# Side-chain swaps in an antibody Fv modelled against dTDP-4-dehydrorhamnose 3,5-epimerase

The starting design was an antibody Fv that could not be placed with confidence on its target, a dTDP-4-dehydrorhamnose 3,5-epimerase from the PVC group. All structures and effects on binding described here were computed, not measured.

Target sequence: MNIDGVKVKELKVIPDERGKLFEILRRDDEMFTGFGQAYITTCKPGVIKAWHHHKHQTDNFCPLNGKTQVGLYDAREDSPTCGTSMSLEVDPAAQPILIQIPPGVLHGMTPLEDSEVMLLNIPTNTYNYDSPDEFREPFDKFPDFEWKTPVGLTPVQG

Starting design: VH: EVQLVESGGGLVQPGGSLKLSCAASGFTSSETSVNWVRQAPGKGLEWVARIQSKKYNYDTYYADSVKDRFTISRDDSKNTAYLQMNNLKTEDTAVYYCARPTSGVFFILEYWGQGTLVTVSS VL: QTVVTQEPSLTVSPGGTVTLTCGSSTGAVTRKHQANWVQQKPGQAPRGLIGSMGNRASGTPARFSGSLLGGKAALTLSGVQPEDEAEYYCLLRYGMYYVFGGGTKLTVL

Numbering is sequential along each chain, with binder residues marked heavy or light. Each mutant was built from and compared with the reference, the best design up to that point.

## Heavy S53→Y

Heavy S53→Y was predicted to impair binding. Neither the serine nor the tyrosine version of CDR-H2 gave a reliable pose, so contacts could not explain the difference. The starting design remained the reference.

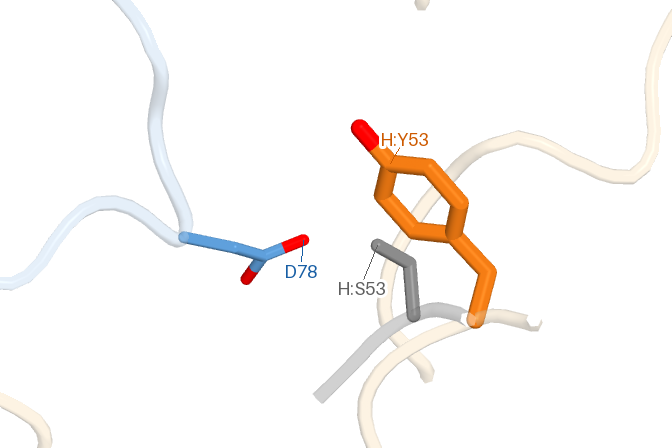
Heavy S53→Y is shown with target D78, with the old side chain gray, the new one orange and the target blue. Only one of the repeated predictions is pictured each time, with dashes for its possible hydrogen bonds; the text counts only contacts that most of the models share.

## Heavy Q52→A

In predicted binding, heavy Q52→A made the Fv far superior to the reference. The complex now had a well-defined pose, with the CDR-H2 alanine resting against target D78. The longer glutamine may have kept this target loop from approaching, although its own contacts were unknown. This mutant became the reference.

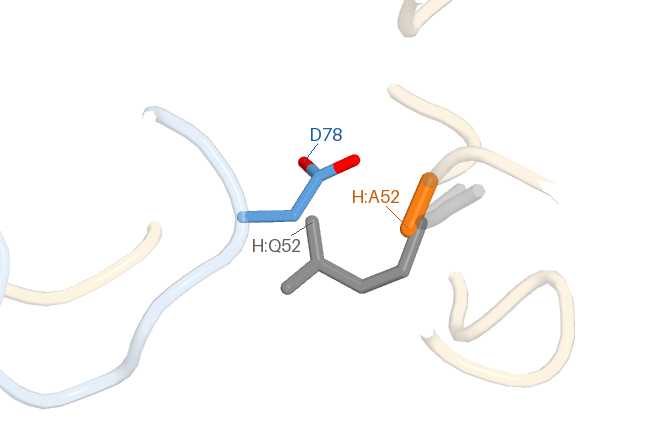
Heavy Q52→A is shown with target D78.

## Heavy R50→G

For heavy R50→G, the predicted outcome was a large loss of affinity. The CDR-H2 arginine had formed salt bridges with target E77 and D78, and the glycine mutant could not be placed reliably. The acidic pair likely needed a positive partner, and arginine was retained.

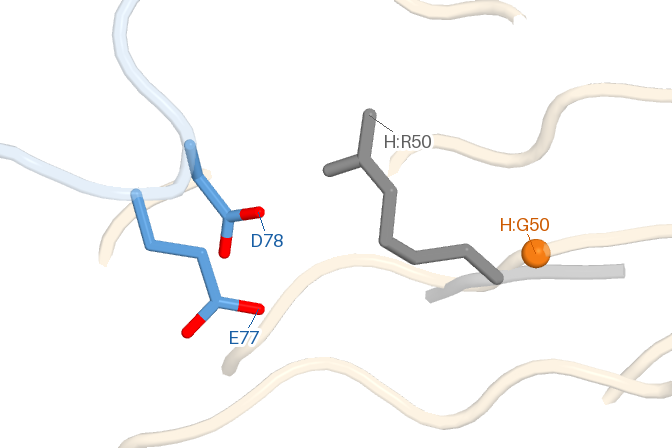
Heavy R50→G is shown with target E77 and D78.

## Heavy S53→R and light N55→M

Together, heavy S53→R and light N55→M were predicted to weaken binding severely. Heavy S53 had hydrogen-bonded through its backbone to target D78, and light N55 in CDR-L2 had bonded to target K141. The mutant lacked a dependable pose and was dropped. Arginine may have crowded the first site, or methionine may have forfeited the polar contact at the second.

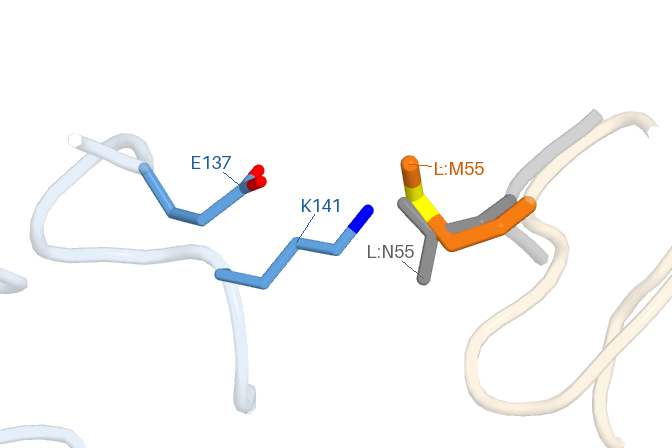
Light N55→M is shown with target E137 and K141.

## Light R31→I and light Y98→D

In modelled binding, light R31→I with light Y98→D left the Fv much inferior to the reference. Light R31 in CDR-L1 had lain against target Y73, hydrogen-bonded to S85 and formed a salt bridge with D144. Light Y98 in CDR-L3 had hydrogen-bonded to target E77, which an aspartate might repel. No trustworthy pose remained, and the pair was discarded with neither swap singled out.

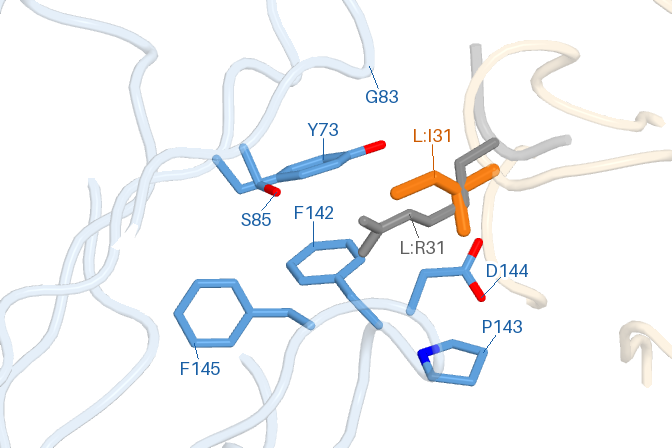
Light R31→I is shown with target residues including Y73, S85 and D144.

## Light R31→L

For light R31→L, the prediction was essentially unchanged affinity. Leucine gave up the salt bridge to target D144 and the hydrogen bond to S85, lying instead against F142 and D144. Light M53 also gained packing against target K141. The new packing may have offset the lost polar contacts, suggesting that the positive charge was dispensable. The reference stayed the same.

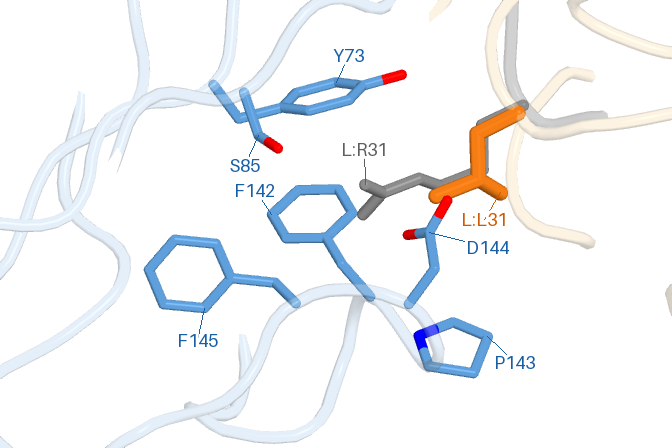
Light R31→L is shown with target residues including Y73, F142 and D144.

## Light K32→S

Light K32→S was predicted to impair binding greatly. The CDR-L1 lysine had lain along target strand residues G83 and T84, whereas serine only grazed them and C82. Hydrogen bonds from heavy S53 to target D78 and from light Y98 to target E77 also disappeared. The long side chain may therefore have steadied the wider interface, and it was kept.

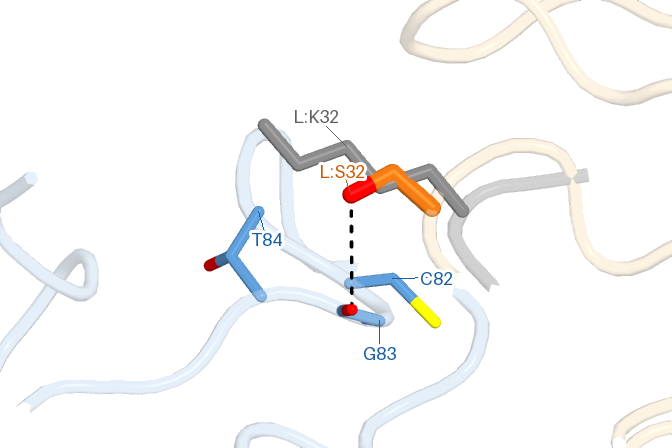
Light K32→S is shown with target C82, G83 and T84.

## Heavy S33→R and heavy Y56→R

As modelled, heavy S33→R with heavy Y56→R produced a far poorer binder than the reference. Heavy S33 in CDR-H1 had hydrogen-bonded to target E77, while heavy Y56 in CDR-H2 had covered target D78 and S79. Although arginines might seem suited to this acidic loop, the pose became uncertain, perhaps because fit mattered more than added charge. Neither swap was adopted.

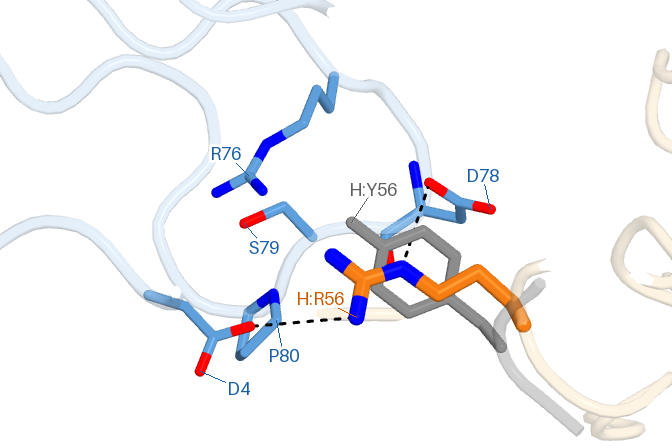
Heavy Y56→R is shown with target residues including D4, D78 and S79.

## Light M53→V and light R93→N

For light M53→V with light R93→N, the computed result was a steep fall in affinity. Light M53 in CDR-L2 had made a backbone hydrogen bond to target K141 and touched F142. Light R93 in CDR-L3 had bonded to the backbone of target E77 and S79 and leaned on C82. Asparagine may have been too short to span those partners, but the mutant had no clear pose and the two effects were inseparable. Both swaps were dropped.

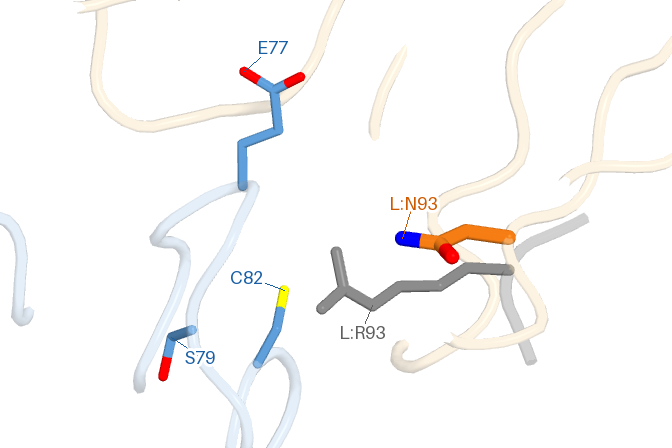
Light R93→N is shown with target E77, S79 and C82.

## Heavy S53→T and light M53→G

Heavy S53→T with light M53→G was predicted to improve binding. Threonine preserved the backbone hydrogen bond to target D78, while glycine lost the methionine's contact with target F142 and only brushed K141. These contacts did not explain the gain or assign it to either swap. Both were carried into the new reference.

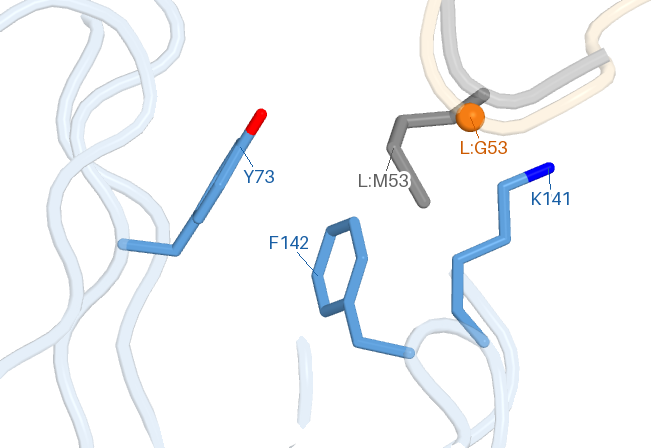
Light M53→G is shown with target Y73, K141 and F142.

## Light K32→G

In modelled binding, light K32→G left the Fv far below the reference. The side chain that had rested on target G83 and T84 was gone, and the pose was no longer well defined. As with serine, the residue seemed too short to support this edge of the interface. Lysine stayed.

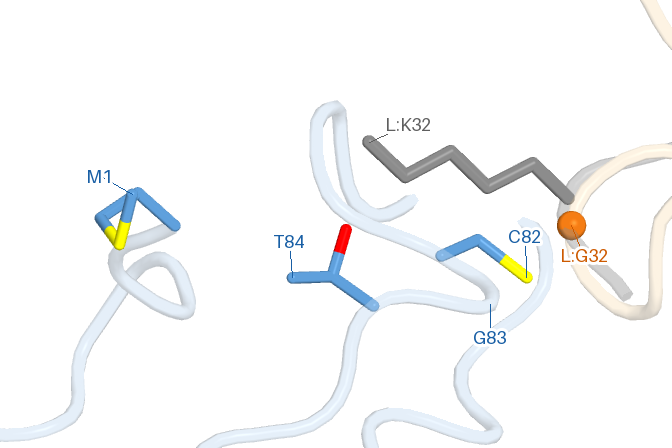
Light K32→G is shown with target M1, C82, G83 and T84.

## Heavy V105→L and light R93→Y

A large loss of affinity was predicted for heavy V105→L with light R93→Y. The CDR-H3 valine had nestled against target H53, G104 and L106, and the arginine had held the backbone of target E77 and S79. The mutant could not be positioned confidently and was set aside. Leucine may have fitted the valine's niche poorly, or tyrosine may have failed to replace arginine's several hydrogen-bond donors.

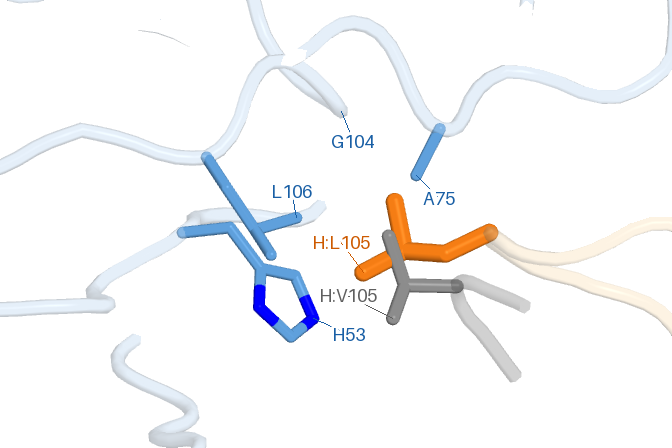
Heavy V105→L is shown with target H53, A75, G104 and L106.

## Heavy S33→Y

Heavy S33→Y was predicted to damage binding severely. Serine had hydrogen-bonded to target E77, and the tyrosine mutant had no credible pose. Both residues carry a hydroxyl, so the ring's bulk and reach were the likely problem, consistent with the earlier mutant containing arginine here. Serine was retained.

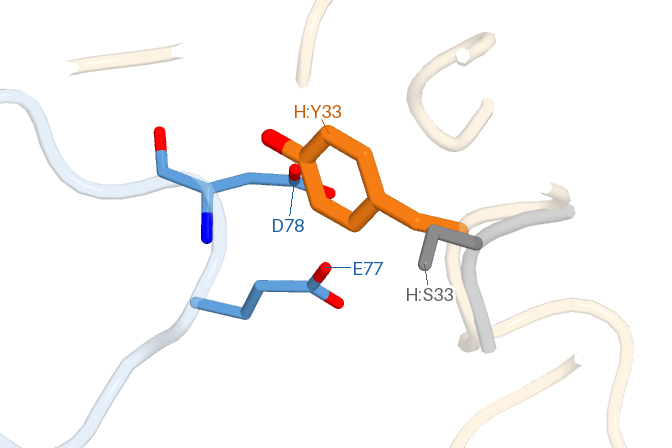
Heavy S33→Y, laid onto the reference pose, is shown with target E77 and D78.

## Light R31→T

In computed binding, light R31→T made the Fv superior to the reference. Threonine lost the salt bridge to target D144 and the contacts with S85 and F142, but still packed against Y73 and D144. It also hydrogen-bonded to the backbone of target G83, and to D144 through both its own side chain and backbone.

These short-range bonds apparently outweighed the losses, which extended to the packing of heavy V105 and F106 against target L106. This mutant became the reference.

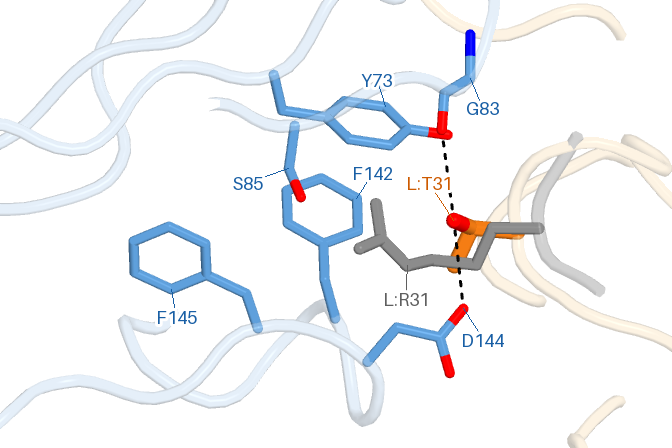
Light R31→T is shown with target residues including Y73, G83 and D144.

## Light T31→R and light M96→N

For light T31→R with light M96→N, the expected outcome was sharply reduced affinity. The swaps removed the threonine bonded to target G83 and D144 and the CDR-L3 methionine lying across target D78, S79 and P80. The pose became unreliable, and the mutant was discarded. Because the previous reference had been well placed and differed from this mutant only at light 96, the shorter, polar asparagine was implicated.

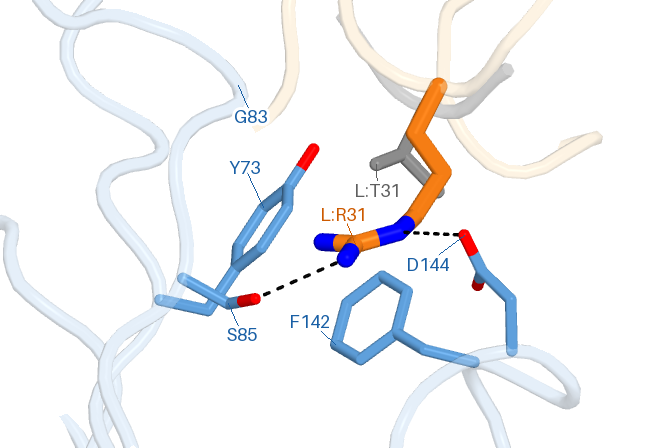
Light T31→R is shown with target residues including Y73, G83 and D144.

## Heavy Y56→R

On its own, heavy Y56→R was predicted to impair binding. Arginine kept the tyrosine's packing against target D78, bonded to its backbone and added a salt bridge to target D4. However, target D78 lost its salt bridge with heavy R50, its packing with heavy A52 and its hydrogen bond with heavy T53. The new contacts seemed to disturb a more valuable network, and tyrosine was kept.

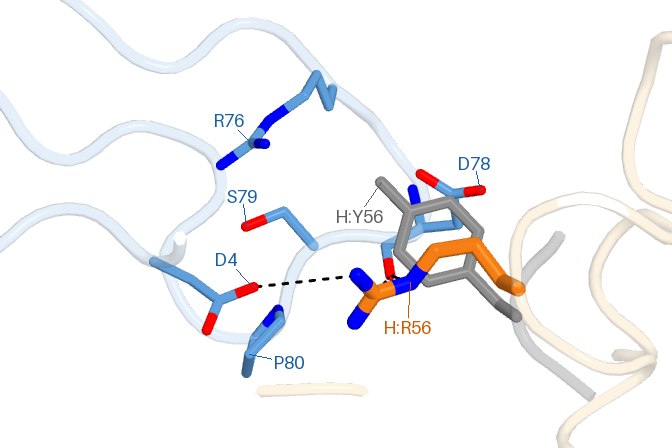
Heavy Y56→R is shown with target D4, R76, D78, S79 and P80.

## Light Y98→R

In predicted binding, light Y98→R made the Fv much inferior to the reference. The hydrogen bond to target E77 became a salt bridge, but heavy R50 lost its own bridge to that glutamate. Hydrogen bonds from heavy T53 to target D78 and from light T31 to target G83 also vanished. The two arginines may have competed for one carboxylate, and the swap was not adopted.

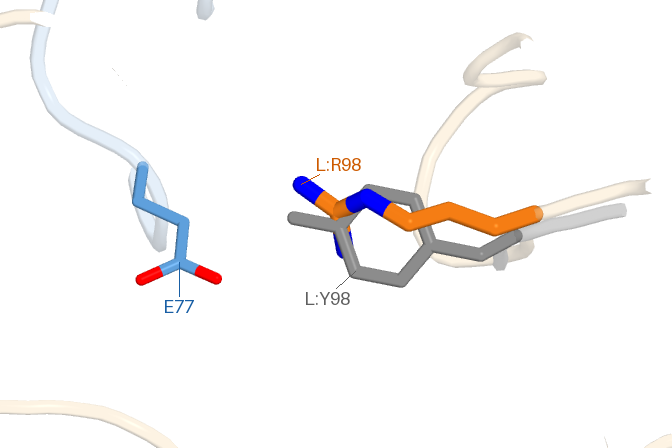
Light Y98→R is shown with target E77.

## The combination of heavy Q52→A, heavy S53→T, light R31→T and light M53→G

The best design carried these four swaps. It had a confidently modelled interface and was predicted to bind far better than the starting design.

Final design: VH: EVQLVESGGGLVQPGGSLKLSCAASGFTSSETSVNWVRQAPGKGLEWVARIATKKYNYDTYYADSVKDRFTISRDDSKNTAYLQMNNLKTEDTAVYYCARPTSGVFFILEYWGQGTLVTVSS VL: QTVVTQEPSLTVSPGGTVTLTCGSSTGAVTTKHQANWVQQKPGQAPRGLIGSGGNRASGTPARFSGSLLGGKAALTLSGVQPEDEAEYYCLLRYGMYYVFGGGTKLTVL

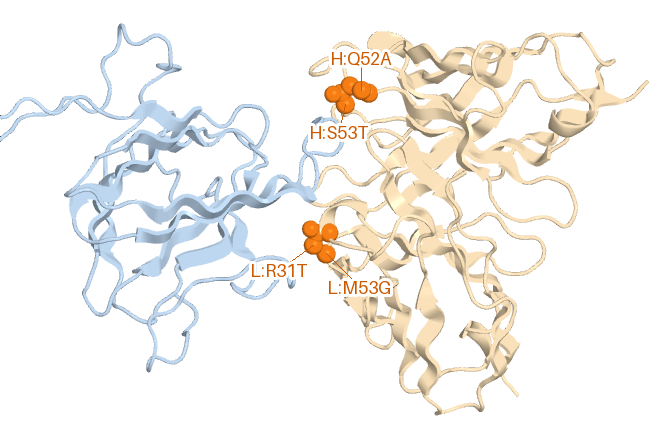
The final complex is shown with the target pale blue, the binder pale orange and the side chains that differ from the start as orange spheres.

## What the predictions favored

The predictions favored a binder built around the target's acidic loop from E77 to P80. Heavy R50 paired with both carboxylates, heavy S33 and light Y98 offered hydroxyls to target E77, and light R93 held the loop's backbone. Heavy Y56, heavy F107 and light M96 supplied aromatic or hydrophobic packing. Beside target D78, small residues were preferred: alanine at heavy 52 and serine or threonine at heavy 53.

Around target Y73, the G83–T84 strand and the K141–D144 loop, the preferred arrangement had a short, hydrogen-bonding threonine at light 31 and a long lysine at light 32. Light Q34 and N55 added polar contacts, and light G53 bonded to target K141 through backbone alone. Heavy V105 packed against target H53 and G104, and heavy F106 against target E137, K141 and F142, although none of these supporting positions was varied alone.

The predictions argued against bulk at heavy 33 and 53, and against shortening heavy R50, light K32 or light M96. They also disfavored extra arginines around the acidic loop, where new salt bridges came at the expense of contacts already in place.